# Side-chain substitutions in a minibinder for inosine triphosphate pyrophosphatase

Target, inosine triphosphate pyrophosphatase from leotiomyceta: MAPKTLNFITGNANKLTEVKAILGDVVDLQSQSLDLVEVQGTIDDISGDKCRRAAELVKGPVIVEDTCLCFNALKGLPGPYVKWFLYDIGLEGLNNLLAAYDDKSAQAICTFAYSEGPGKEIKIFQGTTDYQLEGHPDLVQQILPISKHHIRD

Starting 70-residue binder: MTIYKFNIKSNPYKVLVILTVFYIMDDDQVEELLKKLKEDDEEILEEIKELLKKMKKIKGMKKKVEKKDQ

Here is the predicted structure of the unmutated complex.
Amino acid sequence: MAPKTLNFITGNANKLTEVKAILGDVVDLQSQSLDLVEVQGTIDDISGDKCRRAAELVKGPVIVEDTCLCFNALKGLPGPYVKWFLYDIGLEGLNNLLAAYDDKSAQAICTFAYSEGPGKEIKIFQGTTDYQLEGHPDLVQQILPISKHHIRD
Amino acid sequence: MTIYKFNIKSNPYKVLVILTVFYIMDDDQVEELLKKLKEDDEEILEEIKELLKKMKKIKGMKKKVEKKDQ
Repeated sequence: MAPKTLNFITGNANKLTEVKAILGDVVDLQSQSLDLVEVQGTIDDISGDKCRRAAELVKGPVIVEDTCLCFNALKGLPGPYVKWFLYDIGLEGLNNLLAAYDDKSAQAICTFAYSEGPGKEIKIFQGTTDYQLEGHPDLVQQILPISKHHIRD
Repeated sequence: MTIYKFNIKSNPYKVLVILTVFYIMDDDQVEELLKKLKEDDEEILEEIKELLKKMKKIKGMKKKVEKKDQ
């Protein structure tokens, strides 16, 4: 019996490799990169809208993934916008955002959004992992485990 | 839109991919994936089993309501 087809919409080769390794042959995993508009809003808004747009273009079951880096001292920023910070100021720049704050704690929020197809309900599966950044000169090394899914884009 | 939120101790990427797919898979496909995880990473398997119990309880409640309405 042929496995169900699931379309993982990503331009990130590392994300695709990891998902393929996890799922193996249990689903018929297809992949493509789409130039999707990312709206401004909460991670739930962004992921939900991204999933909806992907489903409309693919016309079948899709999943999308977004990862946020959230500094507690900054009330969850940069959050879903972390890739802009990485591109422009790097890991060192991200860590430097906390220089004036005693609270060096962070959260990574990984969000998978699924839809069966156009017009279907969006299901979001979201996981939070807590991290502690250290205030030493080698702060870039301490961030790498938090950002590994984003670093090699 | 329905949102399932979890606190993840292990690899969140791996755990969430599996939970998302388990939402859409049938029981035979779920058992096959669990066998693979038993061979590869027992710590993640145990966390997934805990989270699946939570999700299966929700699914079971939904089916019970639907059956009662028929």

The site had a strand edge and a largely hydrophobic face. The binder's first strand paired with target residues I122 to T128, while its first helix lay across target F112 and F125 and against the target helix bearing V19, I22 and L23. All structures and binding effects here were computed, not measured. Each design made one substitution in the template, meaning the best binder up to that point.

## The paired strand and the first helix

P12E lowered predicted affinity. The proline, early in the binder's first helix, had only grazed target T129, and the glutamate version could not be placed with confidence. Losing a rigid residue suited to the start of a helix may have mattered.

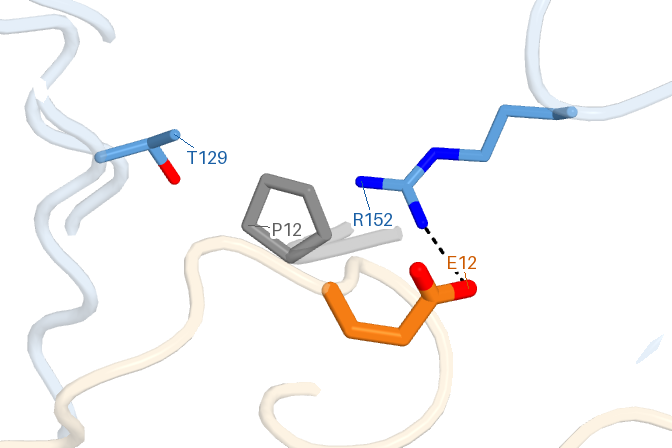
P12E near target T129 and R152, with the old side chain gray, the new one orange and target residues blue. The close-ups each come from a single predicted structure, whose polar contacts are dashed; only those that persist from model to model count as bonds in the text.

With M1E, predicted affinity was about the same. Methionine had touched target I122 and I124, whereas glutamate reached only I122, suggesting that this terminal hydrophobic contact contributed little.

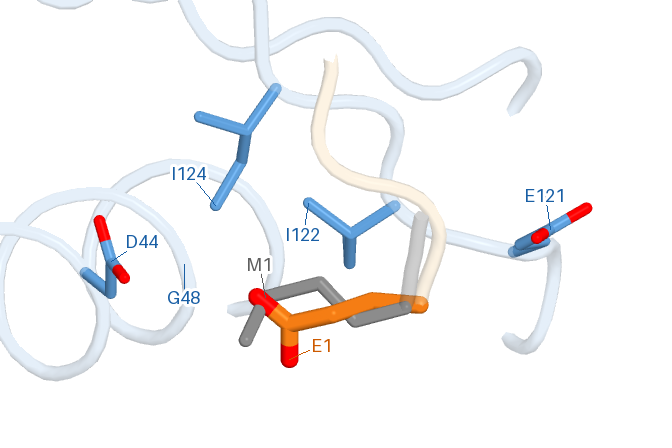
M1E with target D44, G48, E121, I122 and I124.

F6M also left predicted affinity essentially unchanged. Both residues hydrogen-bonded to target Q126 and T128 through the backbone, an interaction that needs no aromatic ring.

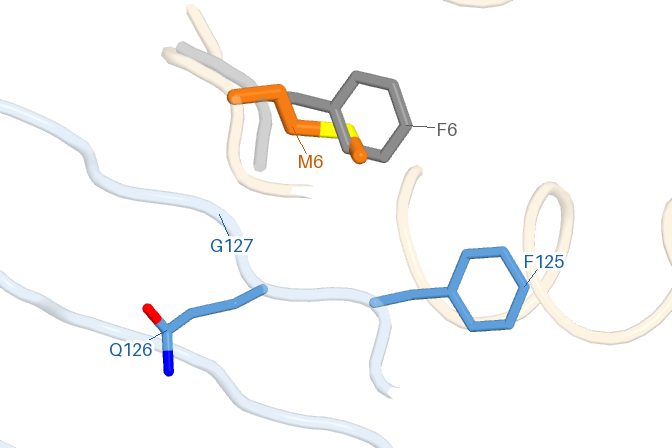
F6M beside target F125, Q126 and G127.

Predicted affinity fell with V17D. The helix valine had nestled among target V19, I22, L23 and F112, and the variant's binding position was uncertain. Burying a carboxylate among those nonpolar side chains would probably be costly.

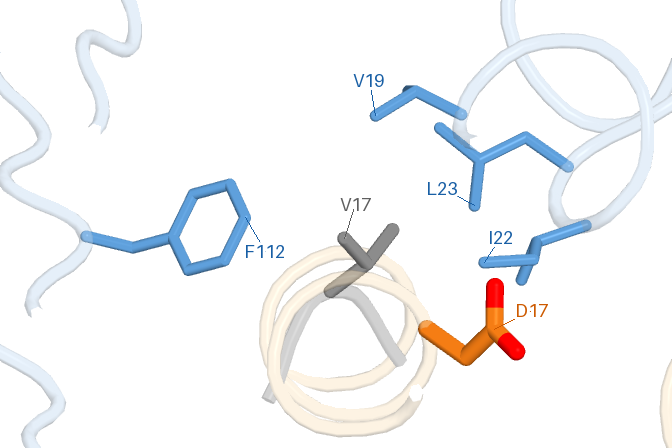
V17D, overlaid on the earlier design's pose, with target V19, I22, L23 and F112.

I8V raised predicted affinity and became the template. Like isoleucine, valine touched target G127 and made backbone hydrogen bonds to T128 and T129, while binder M25 gained contact with target V27. The local contacts did not explain the gain, though valine may fit better while keeping the β-branching that strands favor.

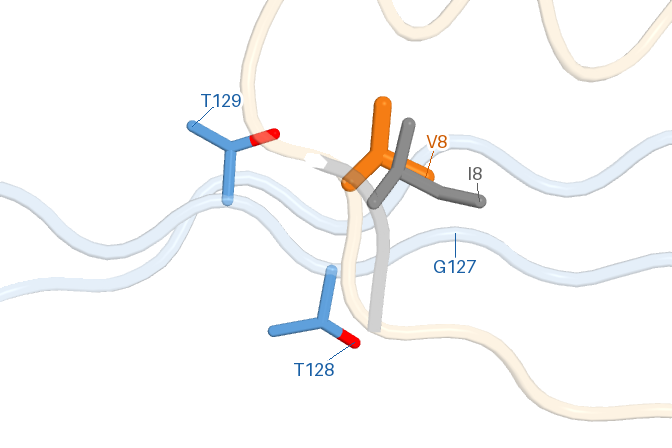
I8V with target G127, T128 and T129.

Y4S gave a much lower predicted affinity. Serine kept the backbone bonds to target I124 and Q126 and still touched F125, but binder T2 lost target K123. A small polar side chain presumably could not replace the ring in covering F125 or supporting the binder's fold.

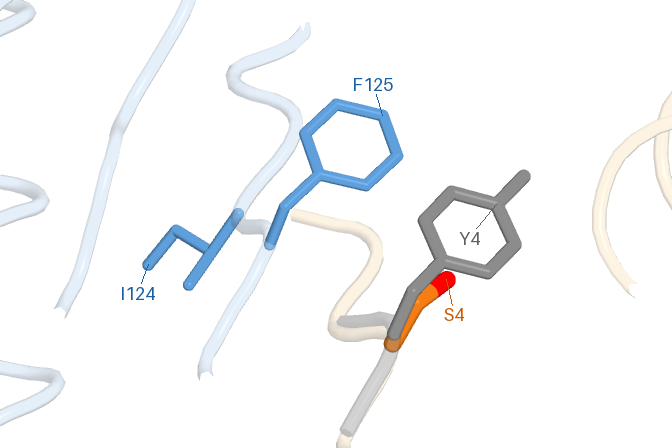
Y4S next to target I124 and F125.

## The helical face and its surroundings

P12W cut predicted affinity sharply. Proline had lightly brushed target C110 and T129. Tryptophan rested against C110, but neighboring binder Y13 lost its hydrogen bond to the backbone of target K15, so the bulky ring may have disturbed how the helix sat.

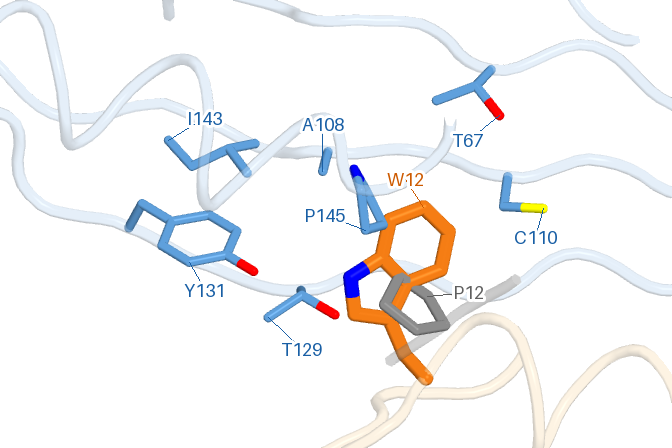
P12W among target T67, A108, C110, T129, Y131 and P145.

Q29P made little difference to predicted affinity. Glutamine, in the binder's second helix, had touched target V26 and hydrogen-bonded to its backbone. Proline kept only a glancing contact, so that peripheral bond appeared dispensable.

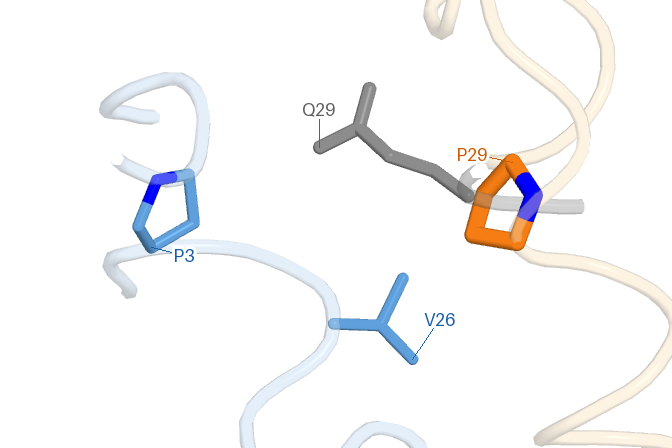
Q29P near target P3 and V26.

Predicted affinity was higher with Y13F, which joined I8V in the template. Tyrosine had sat among target F8, K15, E18, V19, E65 and F112, hydrogen-bonding to the K15 backbone. Phenylalanine gave up that bond and the F8 contact, kept the rest and reached target C110. The hydroxyl may have cost more to bury in this partly hydrophobic pocket than its bond repaid.

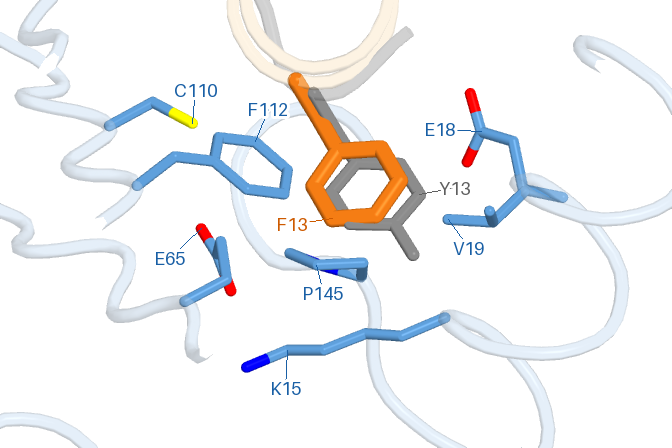
Y13F amid target K15, E18, V19, E65, C110, F112 and P145.

For L16I, predicted affinity held steady. Both isomers lay over target F112, F125, Q126 and G127, suggesting that this surface accepted either branching pattern.

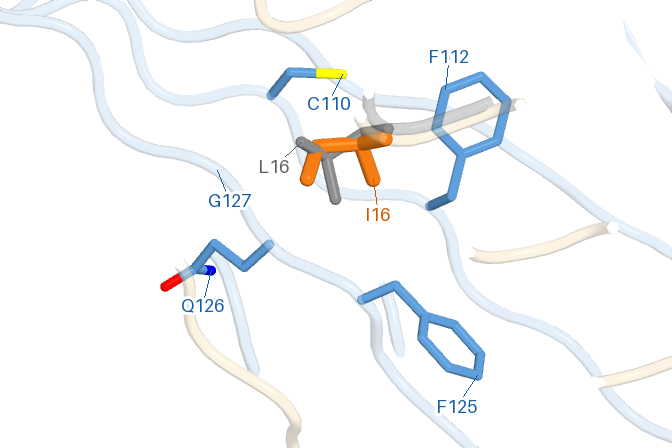
L16I over target C110, F112, F125, Q126 and G127.

P12L brought a large drop in predicted affinity. Proline in this template met target C110 and T129. Leucine instead spread across A108, I109, C110 and G127, and binder F13 lost its own contact with C110. With glutamate and tryptophan also faring poorly, the position seemed to need proline's compactness or rigidity more than extra contact.

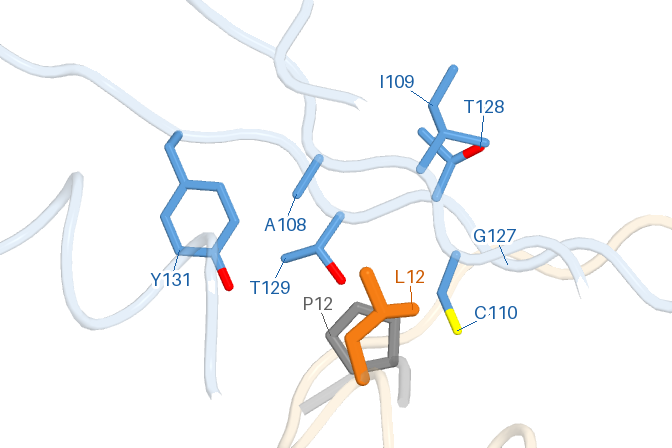
P12L with target A108, I109, C110, G127, T129 and Y131.

V17L had roughly the template's predicted affinity. Leucine kept valine's contacts with target V19, I22 and F112 and added L23. Together with the aspartate result, this suggested that nonpolar character mattered more here than exact size.

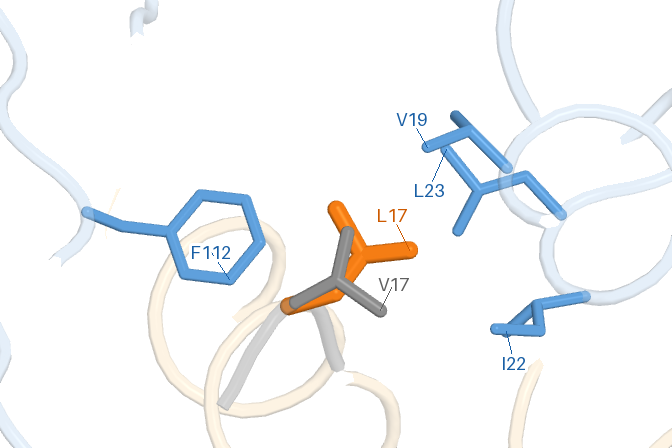
V17L facing target V19, I22, L23 and F112.

With I24Y, predicted affinity was lower. Isoleucine, at the end of the first helix, had fitted against target L6, I63 and Y114. Tyrosine lost I63, extended to target K4, T5, V27 and P61, and hydrogen-bonded to the K4 backbone. Binder L33 and K36 also lost target L23, so accommodating the ring may have loosened the neighboring interface.

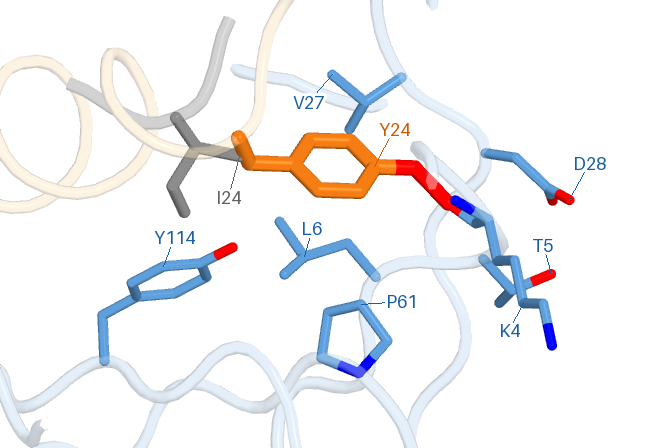
I24Y among target K4, T5, L6, V27, P61 and Y114.

## The strand's far end and the interface rim

Predicted affinity was far lower for V8A. The backbone bonds to target T128 and T129 survived, but binder M25, E32 and L33 lost their contacts with target V27, V26 and L23, respectively. Since valine beat both isoleucine and alanine, an intermediate, branched side chain may best hold the binder's strand and helices in place.

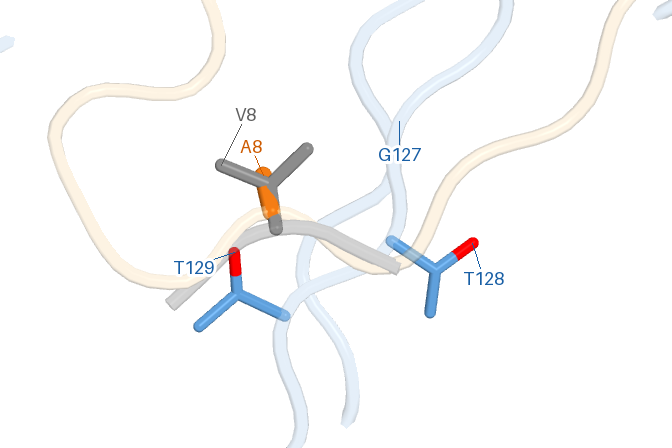
V8A alongside target G127, T128 and T129.

N7R left predicted affinity about where it was. Asparagine had only skimmed target T128, while arginine formed a salt bridge with target D130. Surface ion pairs compete with water, which may explain the lack of benefit.

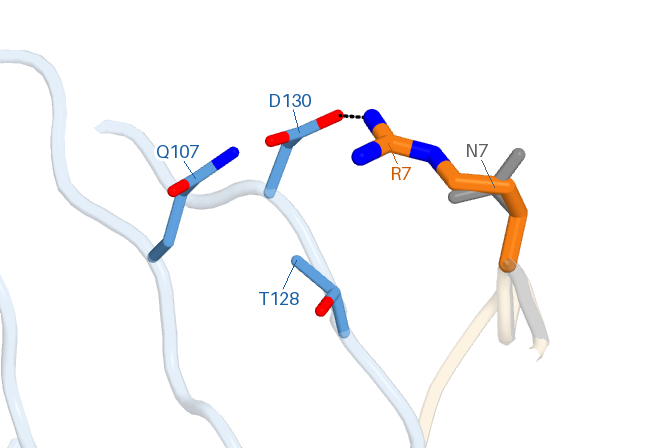
N7R near target Q107, T128 and D130.

F6L reduced predicted affinity. The backbone bonds to target Q126 and T128 remained, so they did not account for the loss. Because methionine had been tolerated in an earlier template, leucine's branched shape may have been the difficulty.

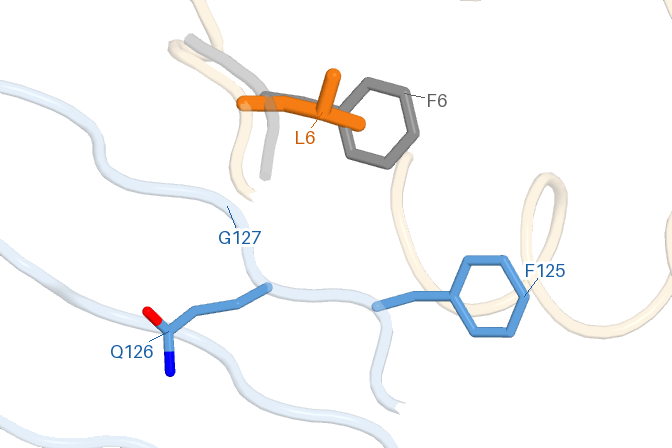
F6L against target F125, Q126 and G127.

Y23V resulted in lower predicted affinity. The tyrosine, late in the first helix, had touched target K123 and F125 and hydrogen-bonded to K123. Valine still touched both but lost the bond. Its smaller surface and weaker helix preference could also have contributed.

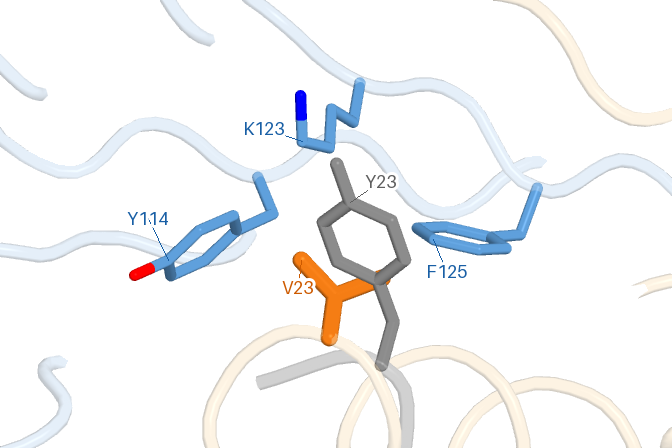
Y23V with target Y114, K123 and F125.

M25L produced no clear change in predicted affinity. The loop methionine had rested on target V27, and leucine made only faint contact with V26 and V27, suggesting that close packing here was optional.

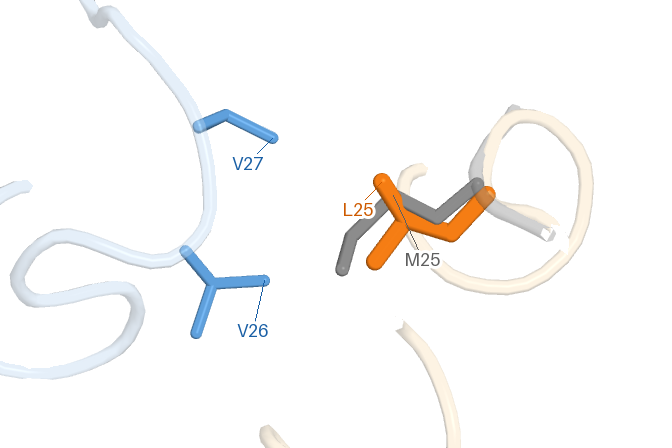
M25L beside target V26 and V27.

## The whole interface

The best design overall carried I8V/Y13F, with a confidently modelled interface and much higher predicted affinity than the starting binder.

Final sequence: MTIYKFNVKSNPFKVLVILTVFYIMDDDQVEELLKKLKEDDEEILEEIKELLKKMKKIKGMKKKVEKKDQ

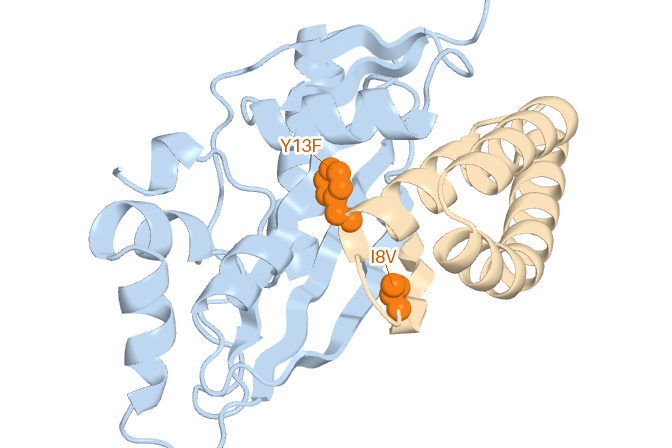
The final complex, with the target pale blue, the binder pale orange and the side chains that differ from the start as orange spheres.

The predictions favored a binder that paired a strand with target I122 to T128 and covered the adjoining hydrophobic face with a helix. Backbone pairing alone was not enough. The strand did best with tyrosine at binder position 4 beside target F125, phenylalanine or methionine at 6, and valine at 8.

On the helix, they favored proline at 12 and phenylalanine at 13, near target C110 and F112. Position 16 accepted leucine or isoleucine, and 17 accepted valine or leucine against target V19 and I22. Tyrosine at 23 suited target K123 and F125, and isoleucine at 24 suited target L6, I63 and Y114. Binder positions 1, 7, 25 and 29 tolerated the substitutions tried.

The changes to avoid, by these predictions, were replacing P12, putting an acid at 17, enlarging 24 to tyrosine, using leucine at 6, and cutting 4, 8 or 23 down to serine, alanine or valine, respectively. Side chains that fitted the hydrophobic face appeared to count for more than added hydrogen bonds or salt bridges at its rim.